# Designing a minibinder for a DUF4365 domain-containing protein

The target is a DUF4365 domain-containing protein from Micromonosporaceae.

Target sequence: MAETWQKEQISRAFVHANVASAQEGMTIGDWDVDKDGVDVTIRKGGLMVDIQLKCTQALPRVGDHHTFDLDIPTYNKLRVVERCAPGYLVVIVVPPDIDKWLSHELEHTVMRCVGFYGCIQGSPEVSNQATISIKMPITNRFDRDALAMMMEHSRHKTLGLPWGLMA

Starting binder sequence: MLNFSEKNKEKMREYIKDYKEFKKGKIPASEEFEIFLEVLGIVHGFTDEEIERLKNRPRSEKELERYFENIYYIVKEILR

All structures and binding changes here are computed predictions, not measurements.

## Step 1

Problem: In the starting design, our first reference, binder R66 forms a salt bridge with target D50, hydrogen-bonds to T41 and packs against M48 and C84. How does R66->Q look for binding?

Solution: Poor; predicted binding deteriorates. The binder has no reliable placement, probably because shorter, neutral glutamine cannot replace the salt bridge. R66 stays.

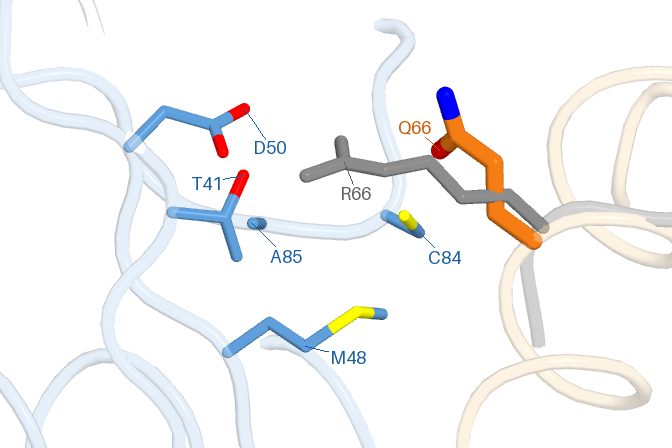
R66->Q near target T41, M48, D50 and C84, with the old side chain gray, the new one orange and target residues blue. Each close-up shows one of several predicted models, with close polar atoms joined by dashes; some don't hold up in repeat predictions, and the text doesn't count them.

## Step 2

Problem: Binder H44 lies against target G45, G46 and L47, hydrogen-bonding to the L47 backbone. Should I expect H44->E to boost binding?

Solution: Yes, a boost is predicted. Glutamate keeps those contacts and adds a hydrogen bond to the target's G46 backbone. A slimmer side chain may fit this glycine turn better than a ring. This becomes the reference.

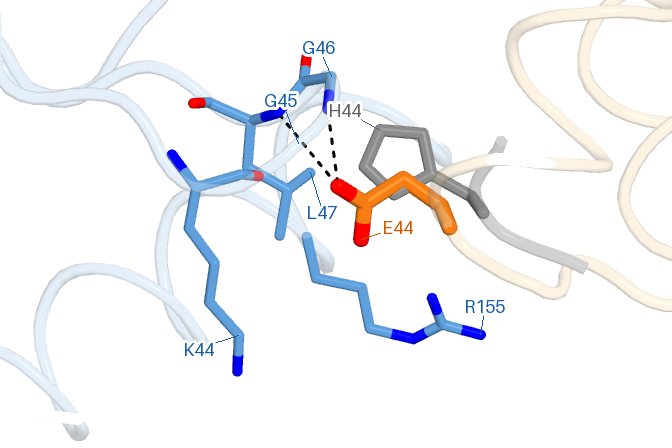
H44->E beside target G45, G46 and L47.

## Step 3

Problem: Binder E50 forms a salt bridge with target R155 and touches L159, while binder R57 hydrogen-bonds to the target's K157 backbone and touches G160. Is E50->Q + R57->K bad news for binding?

Solution: Yes, predicted binding suffers, and the docking becomes uncertain. The missing negative charge is a plausible cause, but this pair cannot separate the substitutions. Neither is kept.

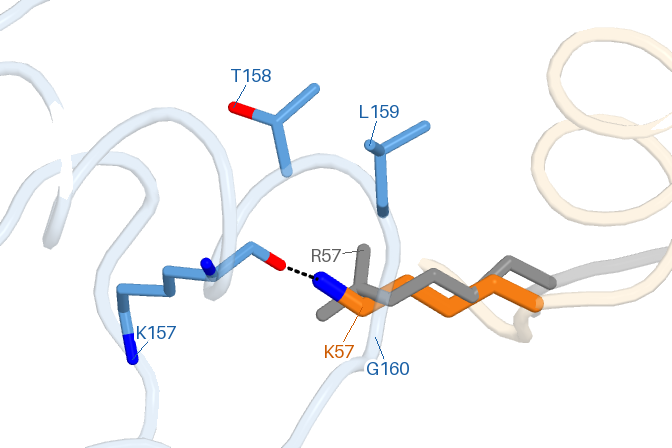
R57->K beside target K157 through G160.

## Step 4

Problem: Binder R53 rests against target L159 and L161. How does R53->S look for binding?

Solution: Very poor; computed binding falls sharply, with no dependable bound arrangement. Arginine's long stem can cover leucines, and serine is probably too short to do so. R53 stays.

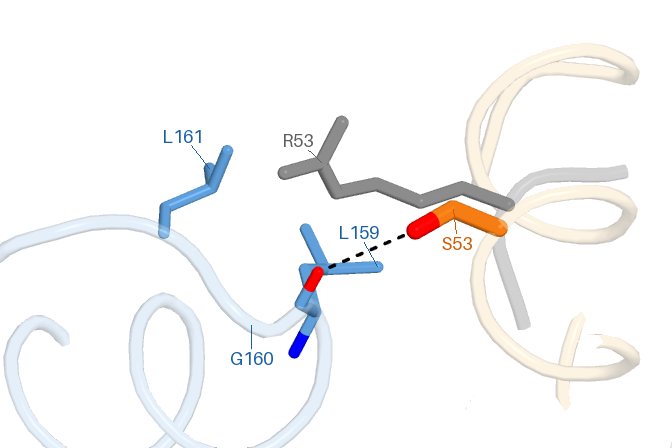
R53->S near target L159, G160 and L161.

## Step 5

Problem: Binder E44 contacts target G45, G46 and L47, hydrogen-bonding to the backbones of the latter two. Should I expect E44->P to boost binding?

Solution: No, expect little change. Proline makes a backbone-to-backbone hydrogen bond with target G46. Nearby, binder G45 bonds to target R155, and binder F46 gains packing on target G46 and L47. These may offset the lost contacts, suggesting that a charge at 44 is dispensable. The reference keeps E44.

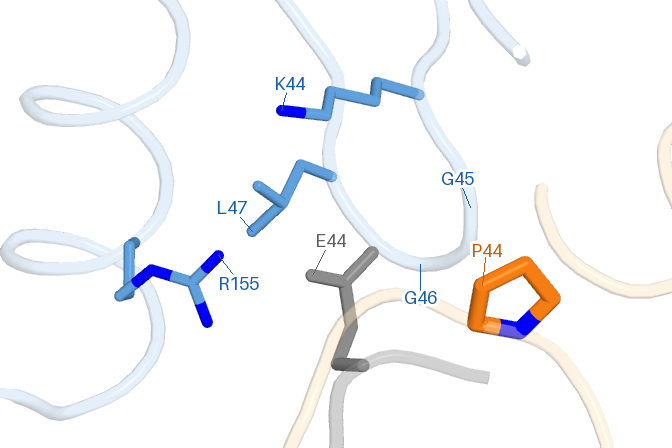
E44->P near target G45, G46, L47 and R155.

## Step 6

Problem: Binder E50 pairs with target R155 and leans on L159. Is E50->Q alone bad news for binding?

Solution: Yes, modelled binding suffers, and the binder's position is unresolved. Glutamine is nearly glutamate's size, so the lost charge is the likely cause. This substitution could account for the decline in step 3. E50 stays.

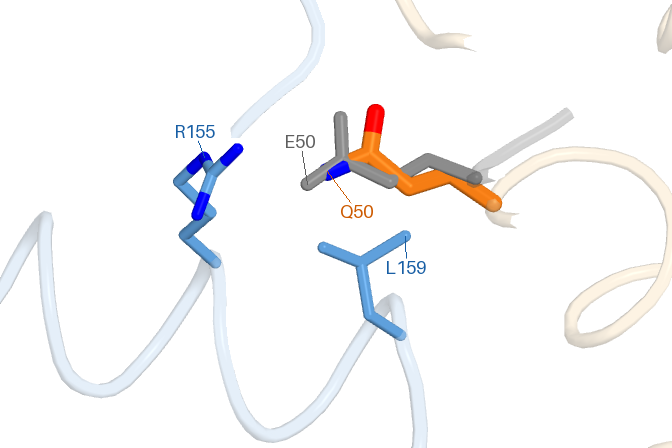
E50->Q near target R155 and L159.

## Step 7

Problem: Binder R57 bonds to the target's K157 backbone and touches G160, and binder Y67 packs against target M48 and C84. How does R57->K + Y67->H look for binding?

Solution: Unremarkable, with predicted binding about unchanged. Both new residues preserve these contacts, which may explain the tolerance. Binder R59 gains a bond to the target's T158 backbone, while binder E44 and R53 lose packing on target L47 and L159, respectively. The reference stands.

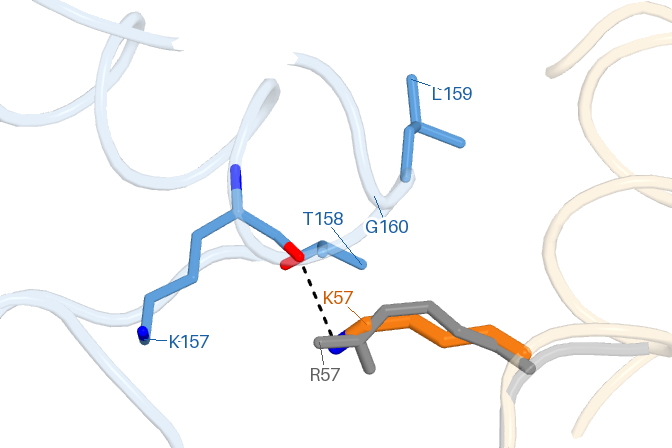
R57->K alongside target K157, T158, L159 and G160.

## Step 8

Problem: Binder E63 touches target C84, and binder I71 just grazes target G46. Should I expect E63->P + I71->Y to boost binding?

Solution: No, expect a decline. No trustworthy complex emerges. Proline could disturb the binder's fourth helix, or tyrosine could crowd the target's glycine turn, but their effects cannot be separated. Both are dropped.

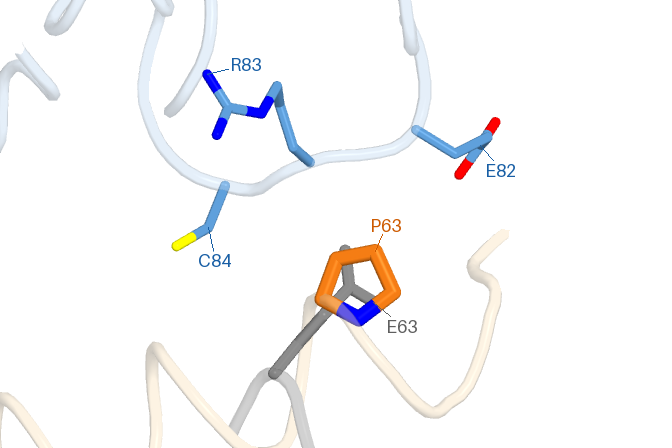
E63->P near target E82, R83 and C84.

## Step 9

Problem: Binder E44 sits against target G45, G46 and L47 and bonds to the backbone there. Is E44->Y bad news for binding?

Solution: Yes, predicted binding suffers badly, and the binder finds no convincing position. Since glutamate and proline both fare better than histidine or tyrosine, this spot seems to have little room for an aromatic ring. E44 stays.

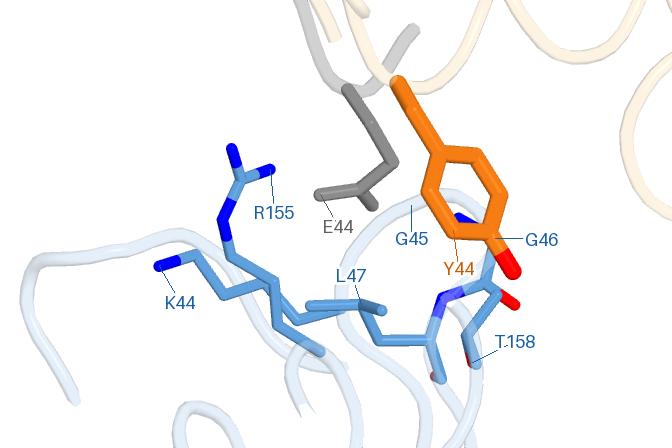
E44->Y near target G45, G46, L47 and R155.

## Step 10

Problem: Binder F46, in a loop, packs against target R155 and L159. How does F46->L look for binding?

Solution: Very poor; computed binding deteriorates steeply, leaving the docking in doubt. Leucine is also hydrophobic, so the ring's size or flat face probably matters against the arginine and leucine opposite. F46 stays.

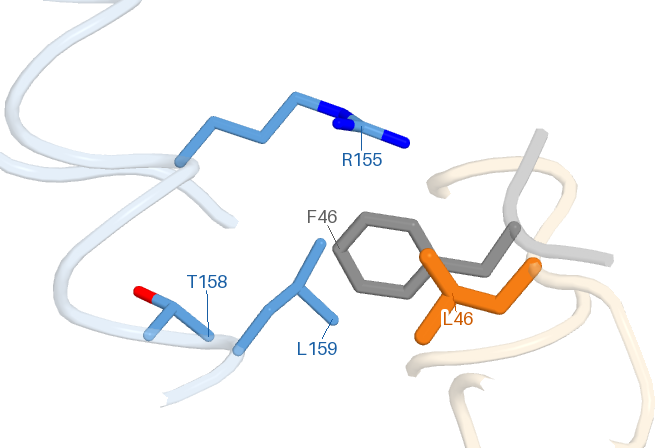
F46->L near target R155, T158 and L159.

## Step 11

Problem: Binder I74, in the fourth helix, presses on target R43 and G45. Should I expect I74->G to boost binding?

Solution: Yes, a large boost is predicted. Glycine hardly touches target G45, but other binder residues gain contacts: R66 forms a salt bridge with target D36, N70 bonds to the target's L47 backbone, and Y73 packs on target R43. Glycine usually costs helix stability, yet removing the bulk may let this helix settle closer. This becomes the reference.

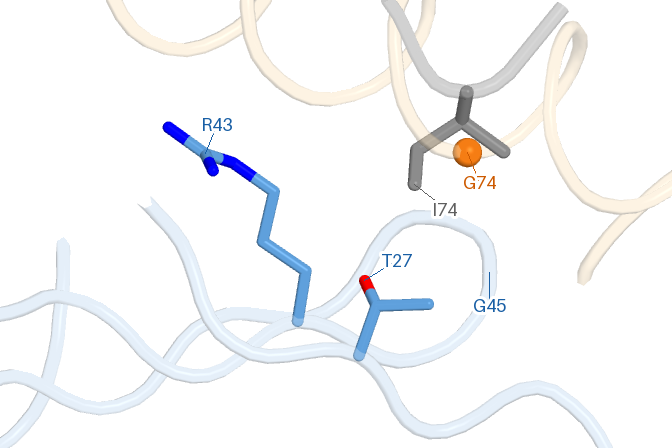
I74->G near target T27, R43 and G45.

## Step 12

Problem: Binder R57 now bonds to the target's T158 backbone and touches G160. Binder Y67 packs on target M48 and C84 and bonds to the C84 backbone. Is R57->Q + Y67->H bad news for binding?

Solution: Yes, predicted binding suffers. Q57 only packs on target L159, and H67 keeps its packing without the hydrogen bond. Binder L54 also loses target T158, and binder R66 loses target D36. The combined losses may explain the decline, though neither substitution can be singled out. Both are dropped.

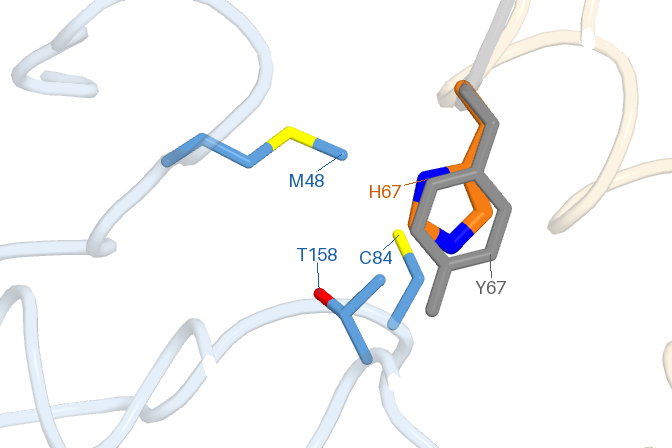
Y67->H near target M48, C84 and T158.

## Step 13

Problem: Binder E50 engages target R155 and L159, while binder R57 engages target T158 and G160. How does E50->V + R57->L look for binding?

Solution: Very poor; modelled binding drops heavily. V50 merely brushes target L159, and L57 packs there without a hydrogen bond. Binder L40, F46 and L54 lose their packing on target G46, R155 and T158, respectively. Given step 6, the missing salt bridge probably contributes, though L57 may too. The reference stands.

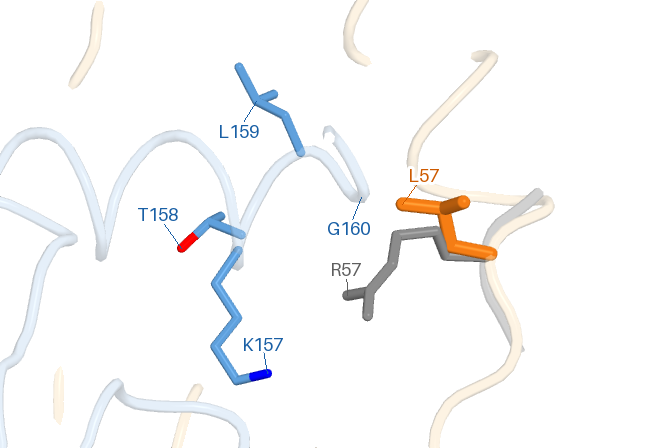
R57->L beside target K157 through G160.

## Step 14

Problem: Binder L40 packs against target G46. Should I expect L40->K to boost binding?

Solution: No, expect a steep decline. K40 bonds to the target's G46 backbone and binder E44 gains a bond to target L47, but binder N70 loses its L47 bond and binder L54 loses target L159. These exchanges hardly explain so large a fall; burying a charge may be costly here. L40 stays.

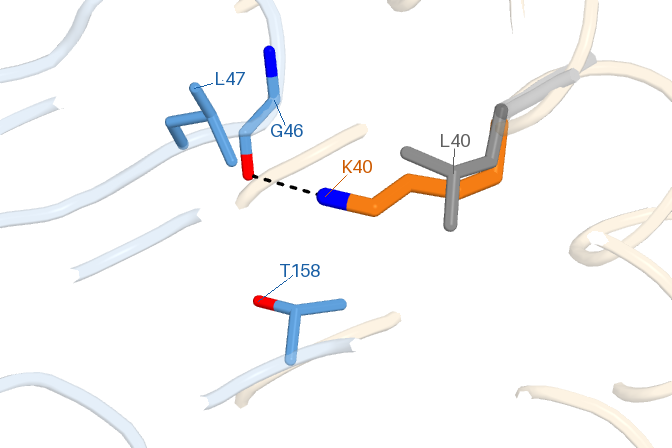
L40->K near target G46, L47 and T158.

## Step 15

Problem: Binder L54 packs on target T158 and L159, and binder R57 bonds to the target's T158 backbone and touches G160. Is L54->V + R57->Q bad news for binding?

Solution: No, good news: predicted binding rises. V54 keeps both contacts, Q57 packs on target L159 and G160, and binder R59 takes over bonding to the T158 backbone, although binder R66 loses target D36. The smaller pair may fit this stretch more snugly. Q57 also appears in the decline at step 12, so credit belongs to the combination, which becomes the reference.

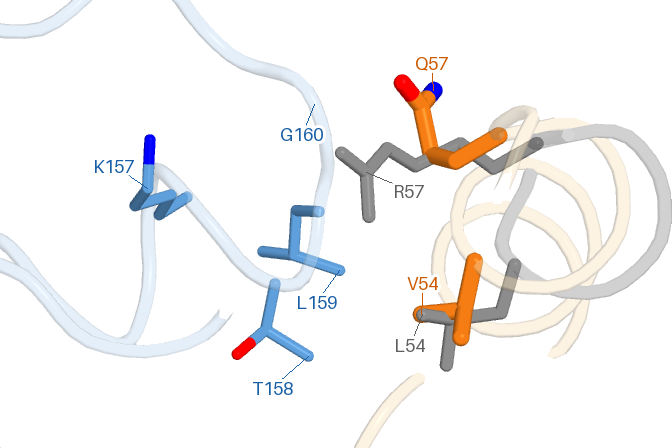
L54->V + R57->Q beside target K157 through G160.

## Step 16

Problem: Binder R59 hydrogen-bonds to the target's T158 backbone. How does R59->Q look for binding?

Solution: Unremarkable, with computed binding essentially level. Glutamine only skims target C84, and binder V54 and Q57 lose contact with target L159. The contacts do not explain the tolerance, but the R59 bond appears dispensable. The reference keeps R59.

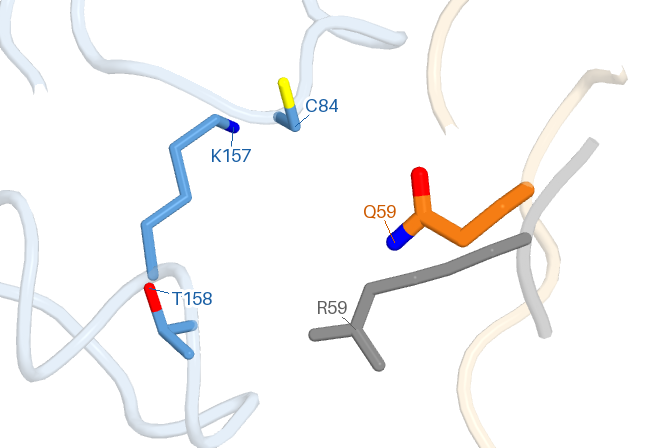
R59->Q near target C84, K157 and T158.

## Step 17

Problem: Binder N3 has no lasting contact with the target, and binder I71 packs on target G46. Should I expect N3->V + I71->L to boost binding?

Solution: Yes, a boost is predicted. V3 likewise makes no steady contact, L71 lightly touches target G45 and G46, and binder R59 gains a bond to the target's K157 backbone. Leucine may suit the helix better, but the cause is unclear and neither substitution is tested alone. Both are kept.

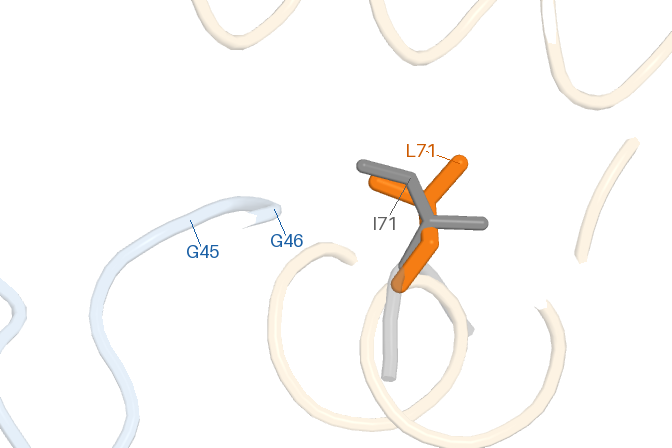
I71->L beside target G45 and G46.

## What the predictions favor

The best design carries N3->V + H44->E + L54->V + R57->Q + I71->L + I74->G. Its modelled interface is confident, and its predicted binding is far better than the start's.

Final binder sequence: MLVFSEKNKEKMREYIKDYKEFKKGKIPASEEFEIFLEVLGIVEGFTDEEIERVKNQPRSEKELERYFENLYYGVKEILR

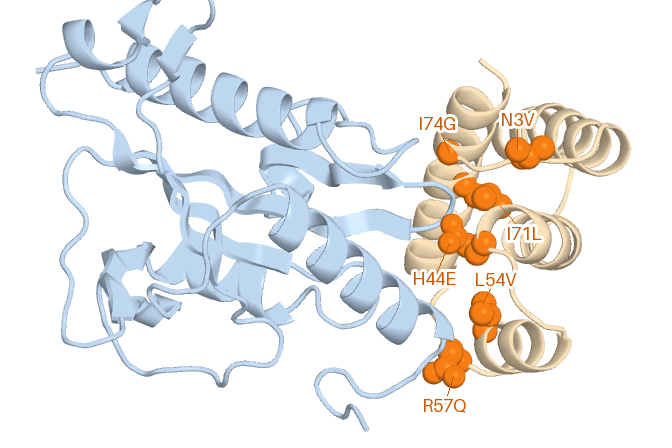
The whole final complex, with the target pale blue, the binder pale orange and side chains that differ from the start as orange spheres.

The predictions favor two charged anchors on the binder: R66 facing target D50, and E50 facing target R155. Around target R155 through L161, they favor aromatic F46 and long R53 on the binder, with V54 and Q57 working as a pair. Binder position 59 accepts arginine or glutamine. Binder Y67 and N70 pack against target M48 and bond to nearby backbone, though neither is varied alone.

Facing the target's G45–G46 turn, the favored binder has hydrophobic leucine at 40, glutamate or proline at 44, and room at 74, where glycine gives the largest predicted gain. Avoid aromatic rings at binder 44, lysine at 40, bulk at 74, smaller replacements for F46 or R53, and neutralizing either charged anchor.